# Substitutions in a minibinder against glutamyl-tRNA amidotransferase

Our target is glutamyl-tRNA amidotransferase from the Patescibacteria group, or possibly one domain of it.

Target sequence: MLHEDIQTDLKAALEAGDDTRLSVLRDIKSAITNELVSEGIDTDETLPDEDVQAVIARLAKQRKESIAEFQAGGRDDLVKKEQKELEILENYLPEPMSESELEKLVESVIADVGAEDMSDMGHVMGKAMEEVGPATDGNTVKNIVQEKLSQ

Starting binder sequence: SRREEILRAYERARQDPELALRFLESVAREAARYNAEELGLLLEALDRLAEENTLHREALREADIGVARAVREGGYDEFFRRQ

Computed backbone of the complex, before any changes:
């Protein structure tokens, strides 16, 4: 159970004195607790693996966005800090689909639903997001769909 | 002065976790309204709060983003570059 692995790894990080890993694991634990509360579930219960992965993917996306902002602002020191945290988060996630794999998936989805133009965007996006899993950036999928449908 | 207000707010933020959160949220929200001198003070204040291992990691991240964006959009990034 991924939720239990997070709790175990948090204790291990504390015992090892690994401050960066401890901080990231505390963020995950807090986000899991917030998710349980938001769903009205007792905080003594376990969040399913799929939902834990969604929480971790959300945190990873936040790190990617802050990296982009810090890069644009010339803050290489903060970029390095965020990259270390992102690496820790991504170790809990499955490998994301490559861009070329995403393009092929989107083309397949477009063909399957018979999509012709941007009016079909929502149908294509809905179907595509069912296929890509939690580690894949929804904005990347959106951009590919927009490109394929904007002909 | 606005400079004196920043320094006083920072000093209170070091002593009180709730005031630290309010300070960080205010910086994130209002960074674009500061001039170059004030952004320099905020950069130093945020660096010191980060070193003190503040409890408000996400708020600090948002404040750092706000200041970095304000420096870039104000054209001050060359002035603050330290290389």
């Amino acid at each position: 159970m991924l939720h239990e692995d997070i709790q175990t790894d948090l204790k291990a990080a504390l015992e090892a004195g690994d401050d960066t890993r401890l901080s990231v694991l505390r963020d995950i634990k807090s986000a899991i607790t917030n998710e349980l509360v938001s769903e009205g579930i007792d905080t003594d219960e376990t969040l399913p693996d799929e939902d834990v992965q969604a929480v971790i993917a959300r945190l990873a996306k936040q790190r990617k966005e802050s990296i982009a902002e810090f890069q644009a602002g010339g803050r290489d020191d903060l970029v390095k800090k965020e990259q270390k945290e992102l690496e820790i988060l991504e170790n809990y996630l499955p490998e994301p689909m490559s861009e070329s794999e995403l393009e092929k998936l989107v083309e397949s989805v477009i063909a399957d639903v018979g999509a012709e133009d941007m009016s079909d965007m929502g149908h294509v996006m809905g179907k595509a997001m069912e296929e890509v899993g939690p580690a894949t950036d929804g904005n990347t999928v959106k951009n590919i769909v927009q490109e394929k449908l904007s002909q | 002065s606005r400079r004196e207000e920043i320094l006083r707010a920072y000093e209170r933020a070091r002593q009180d976790p709730e005031l630290a959160l309010r300070f960080l949220e205010s910086v994130a929200r209002e960074a674009a309204r500061y001039n170059a001198e004030e952004l320099g003070l905020l950069l130093e204040a945020l660096d010191r709060l980060a070193e003190e291992n503040t409890l408000h990691r996400e708020a600090l991240r948002e404040a750092d983003i706000g200041v970095a964006r304000a420096v870039r959009e104000g054209g001050y990034d060359e002035f603050f570059r330290r290389q």

Every structure here, and every verdict on whether binding rises, falls or holds steady, comes from computation rather than measurement.

Variant 1. We begin with isoleucine in place of the binder's Asp64, which is predicted to diminish binding sharply against the starting design, our first baseline. From the binder's fourth helix, the aspartate rests against the target's Phe70 and Leu78. Those hydrophobic neighbours might seem to suit isoleucine, yet the variant cannot be placed reliably on the target. Perhaps the branched shape fits poorly, or the lost charge matters.

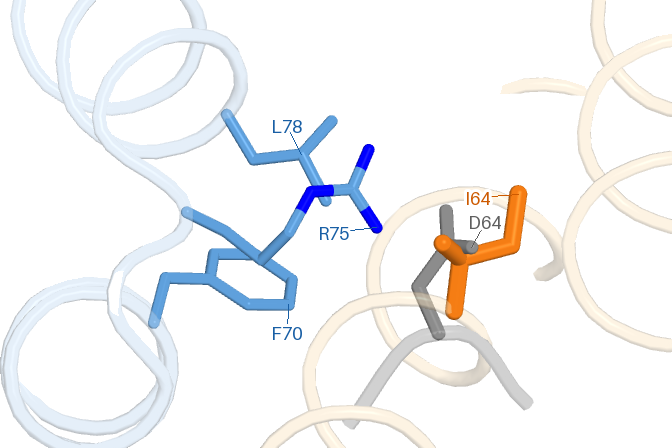
Isoleucine (orange) in place of Asp64 (gray), overlaid on the baseline pose, with the target's Phe70, Arg75 and Leu78 in blue. Dashes in these pictures mark polar contacts in a single prediction; the description keeps to bonds found in a majority of the models.

Variant 2. With isoleucine in place of the binder's Arg72, predicted binding is greatly diminished. This arginine, farther along the fourth helix, forms a salt bridge with the target's Glu69 and leans on its Ala72. No dependable binding arrangement emerges with isoleucine, plausibly because it has neither the reach nor the positive charge.

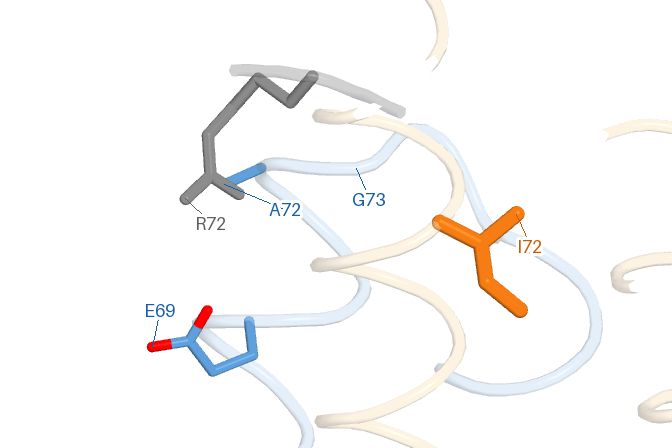
Isoleucine in place of Arg72, overlaid on the baseline pose beside target residues Glu69, Ala72 and Gly73.

Variant 3. Leucine in place of the binder's Ala68 is predicted to diminish binding severely. The alanine, also on the fourth helix, only grazes the target's Gly73 and Arg75, both in a loop. With leucine, the binder's position becomes uncertain, so that light contact may mark a spot with little spare room.

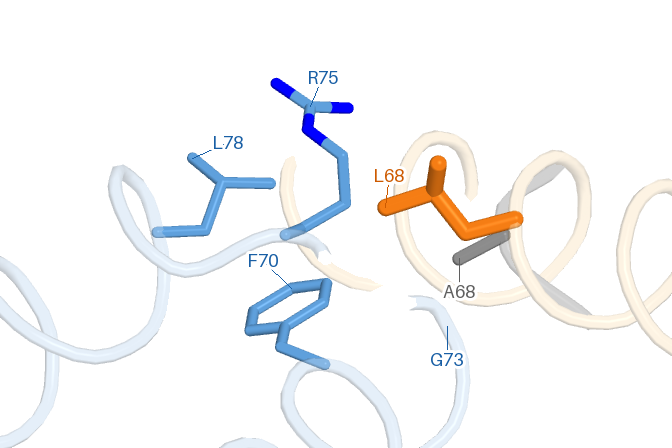
Leucine in place of Ala68, set on the baseline pose with target residues Phe70, Gly73, Arg75 and Leu78.

Variant 4. Alanine in place of the binder's Gly66 is predicted to boost binding, and this variant becomes the baseline. Neither residue keeps steady contact with the target, so contacts do not explain the gain. Alanine favors helical structure much more than glycine does, and it may steady the fourth helix, which carries most of the interface.

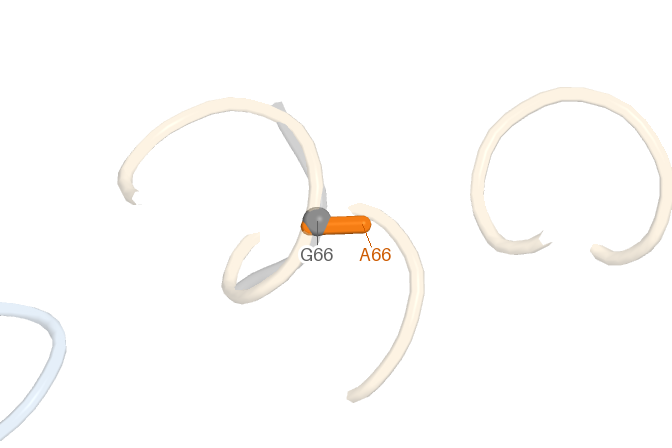
Alanine in place of Gly66, with no target residue near enough to be drawn.

Variant 5. Tyrosine in place of Asp47, on the binder's third helix, boosts predicted binding, and we carry it forward alongside Ala66. The aspartate makes a salt bridge with the target's Arg75 but also sits near the target's negatively charged Asp77. Tyrosine has no lasting target contact. Relief from that repulsion may outweigh the lost bridge, although an effect within the binder is also possible.

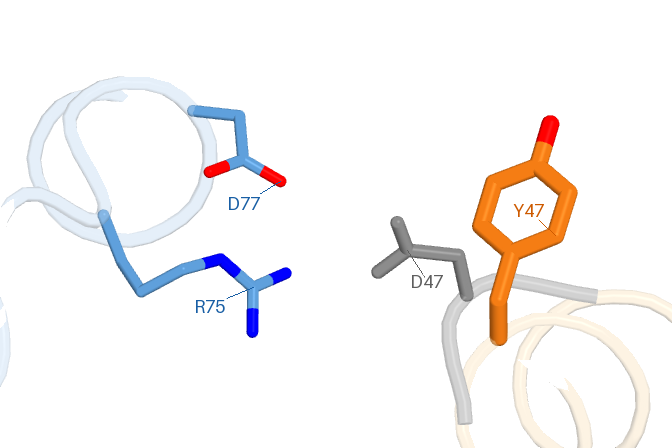
Tyrosine in place of Asp47, with target residues Arg75 and Asp77.

Variant 6. Serine in place of the binder's Leu43 is predicted to diminish binding greatly. This third-helix leucine merely brushes the target's Arg75, which hardly explains why the variant has no convincing fit. One possibility is that leucine supports the packing of the binder's own helices in a way that small, polar serine cannot.

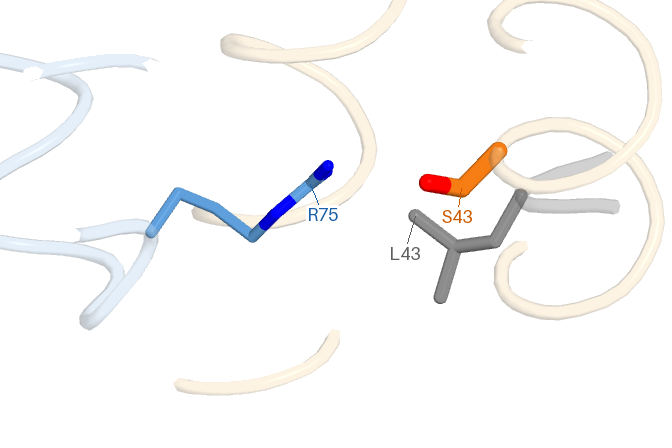
Serine in place of Leu43, overlaid on the baseline pose near the target's Arg75.

Variant 7. With tyrosine in place of the binder's Arg69, computed binding diminishes steeply. The arginine extends from the fourth helix to form a salt bridge with the target's Glu69. The variant's placement is unresolved, but a neutral ring cannot keep that charge pairing, which is a likely reason for the loss.

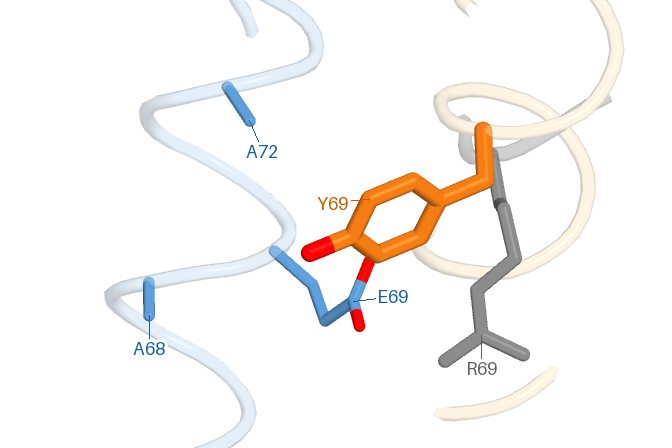
Tyrosine in place of Arg69, set on the baseline pose with target residues Ala68, Glu69 and Ala72.

Variant 8. Glutamate in place of the binder's Asp64 is predicted to diminish binding by a wide margin. Aspartate nestles against the target's Phe70 and Leu78, whereas glutamate gives no trustworthy complex. Notice that the charge is unchanged and the side chain is just one carbon longer. Together with the isoleucine result, this suggests that aspartate's particular size and shape matter.

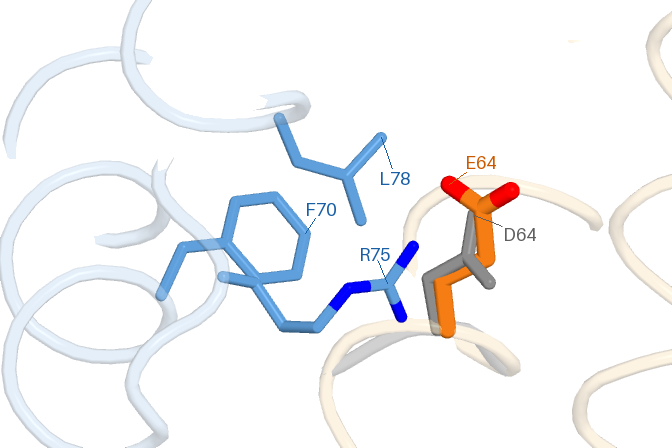
Glutamate in place of Asp64, overlaid on the baseline pose with target residues Phe70, Arg75 and Leu78.

Variant 9. Leucine in place of the binder's Asp77 is predicted to boost binding, and it joins Tyr47 and Ala66 in the baseline. Here on the fifth helix, aspartate has no steady partner on the target, while leucine settles against the target's Gly73. Glycine leaves the loop's backbone accessible, and covering it with a nonpolar side chain plausibly extends the interface.

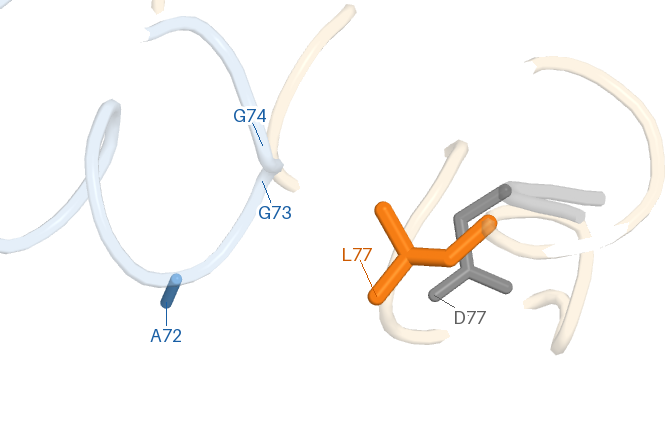
Leucine in place of the binder's Asp77, with target residues Ala72, Gly73 and Gly74.

Variant 10. Leucine in place of the binder's Arg72 sharply diminishes predicted binding. In this baseline, the arginine lies against the target's Ala72 without a steady salt bridge. Leucine might seem adequate for such packing, but the variant finds no clear seat on the target. As with isoleucine, a shorter, uncharged side chain appears to be a poor substitute.

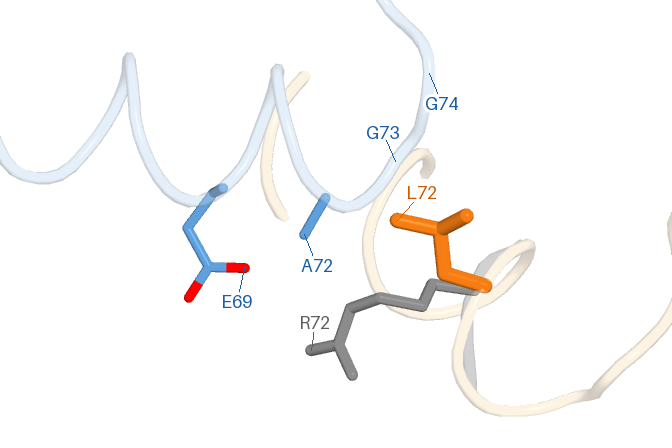
Leucine in place of Arg72, set on the baseline pose with target residues Glu69, Ala72, Gly73 and Gly74.

Variant 11. Histidine in place of the binder's Arg57 is predicted to diminish binding, though less drastically. This fourth-helix arginine touches the target's Ser23 and forms salt bridges with its Asp27 and Glu85, despite the target's positive Arg63 and Lys81 nearby. Histidine keeps the Ser23 contact and hydrogen-bonds to Glu85. Being shorter and mostly neutral, it loses the bridges, which probably costs more than is recovered when the binder's Arg72 pairs again with the target's Glu69.

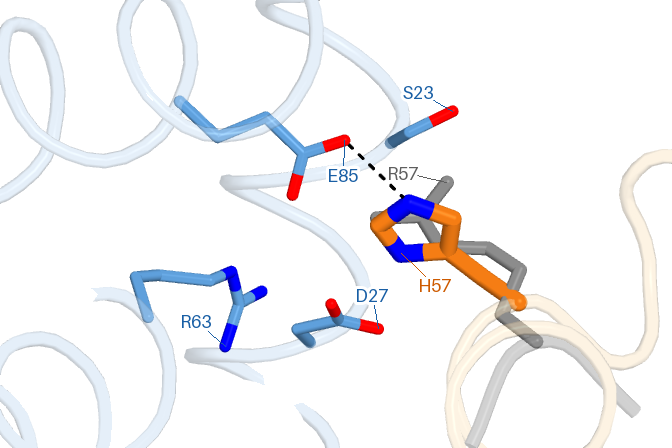
Histidine in place of Arg57, with target residues Ser23, Asp27, Arg63 and Glu85.

Variant 12. Glutamate in place of the binder's Asp64, now with Leu77 present, is again predicted to diminish binding greatly. Aspartate's fit against the target's Phe70 and Leu78 gives way to an uncertain complex. The added fifth-helix contact apparently does not compensate.

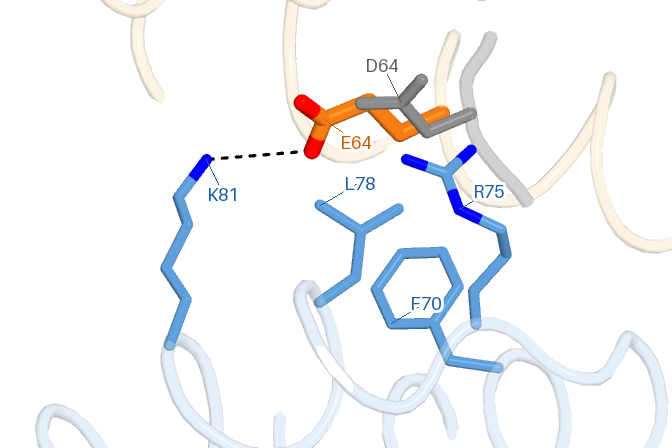
Glutamate in place of Asp64, with target residues Phe70, Arg75, Leu78 and Lys81.

Variant 13. Serine in place of the binder's Leu43, repeated on the current baseline, diminishes predicted binding severely. Leucine still only skims the target's Arg75, and serine again leaves the binder's placement in doubt. A structural role inside the binder remains a reasonable guess.

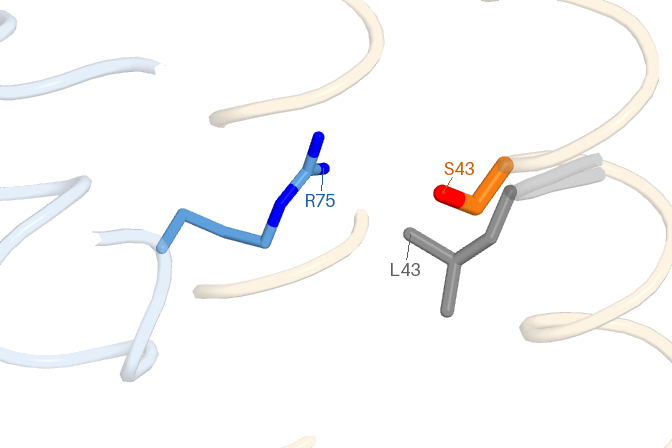
Serine in place of Leu43, set on the baseline pose beside the target's Arg75.

Variant 14. Serine in place of the binder's Glu58 is predicted to leave binding essentially unchanged, so the baseline keeps glutamate. This fourth-helix residue has only a glancing contact with the target's Gln62, and serine makes no steady contact. The binder's Arg61 also stops packing against the target's Glu82, seemingly at little cost.

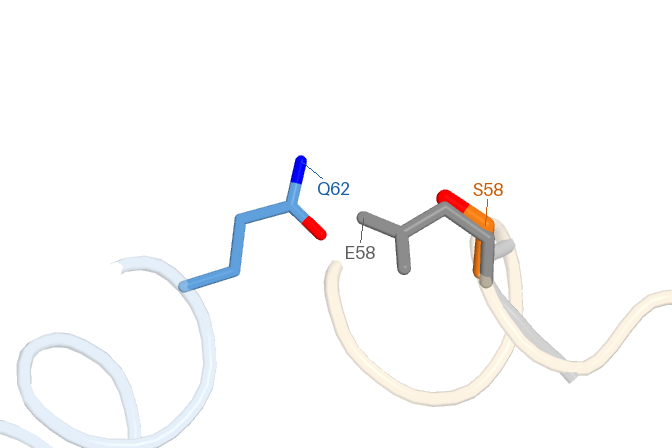
Serine in place of Glu58, with the target's Gln62.

Variant 15. With tryptophan in place of the binder's Arg61, binding is expected to diminish sharply. From the fourth helix, arginine lies along the target's Arg63, Ser66 and Glu82, and its salt bridges with the target's Glu82 and Glu85 presumably offset the like charge of Arg63. The variant has no credible bound arrangement, perhaps because a bulky, neutral ring cannot serve this acidic patch.

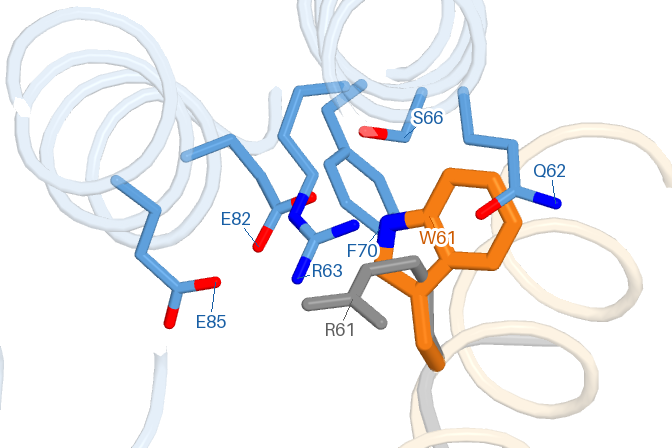
Tryptophan in place of Arg61, overlaid on the baseline pose with target residues including Arg63, Ser66, Glu82 and Glu85.

Variant 16. Tyrosine in place of the binder's Ala68 is predicted to diminish binding greatly. Alanine lightly touches the target's Glu69, Phe70, Gly73 and Arg75, while tyrosine presses against Glu69, Phe70 and Arg75 and hydrogen-bonds to the last. But the binder shifts, and its Arg57, Arg61 and Asp64 lose their packing against the target's Ser23, Glu82 and Leu78, respectively. As leucine also suggests, bulk here seems to upset the wider fit.

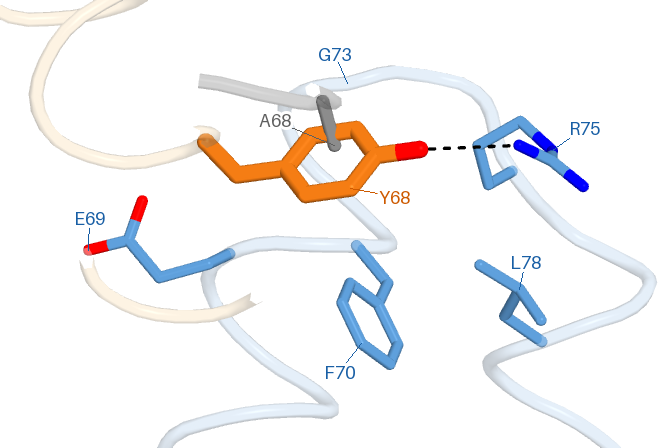
Tyrosine in place of Ala68, with target residues Glu69, Phe70, Gly73, Arg75 and Leu78.

Variant 17. Proline in place of the binder's Arg61 steeply diminishes predicted binding. Proline cannot reproduce arginine's salt bridges with the target's Glu82 and Glu85, and no reliable complex emerges. It may also distort the fourth helix, although the tryptophan result suggests that losing arginine is damaging enough.

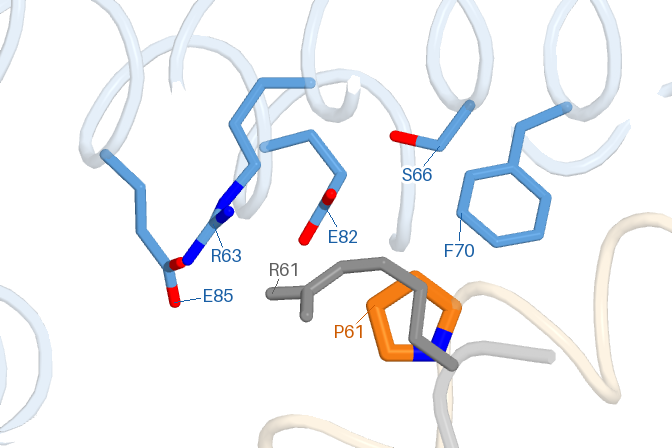
Proline in place of Arg61, set on the baseline pose with target residues including Arg63, Ser66, Glu82 and Glu85.

The best design overall is variant 9, with tyrosine in place of Asp47, alanine in place of Gly66 and leucine in place of Asp77. Together, these substitutions are predicted to boost binding greatly over the starting design, and the interface is modelled with confidence.

Final binder sequence: SRREEILRAYERARQDPELALRFLESVAREAARYNAEELGLLLEALYRLAEENTLHREALREADIAVARAVREGGYLEFFRRQ

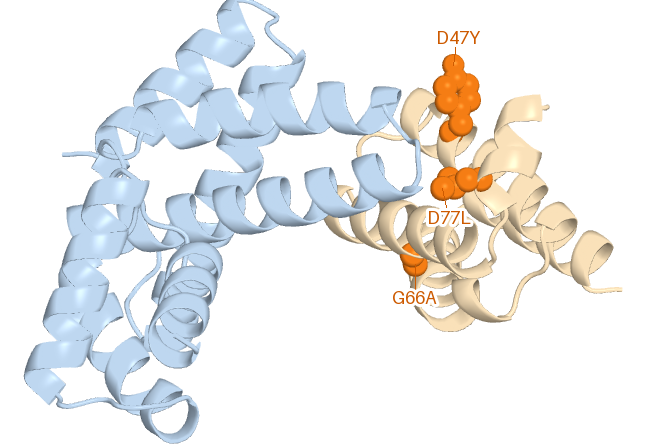
The final complex, with the target in pale blue, the binder in pale orange and the substituted side chains as orange spheres.

So what does this target want from a binder? The predictions favor an interface carried by the fourth helix. They favor long, positive side chains at binder positions 57, 61 and 69, facing the target's Asp27, Glu82, Glu85 and Glu69, with another arginine at position 72. Between them, the binder's compact Asp64 meets the target's Phe70 and Leu78, while its hydrophobic Ile65, never varied here, rests on the target's Ser66, Glu69 and Phe70.

Elsewhere in the binder, the predictions favor a small alanine at 68, helix-friendly alanine at 66, tyrosine over aspartate at 47, and nonpolar leucine at 43 and 77. Position 58 tolerates serine. They argue against trading the interface arginines for neutral residues, lengthening Asp64 or making it hydrophobic, putting serine at 43, and adding bulk at 68, even when that bulk makes new contacts.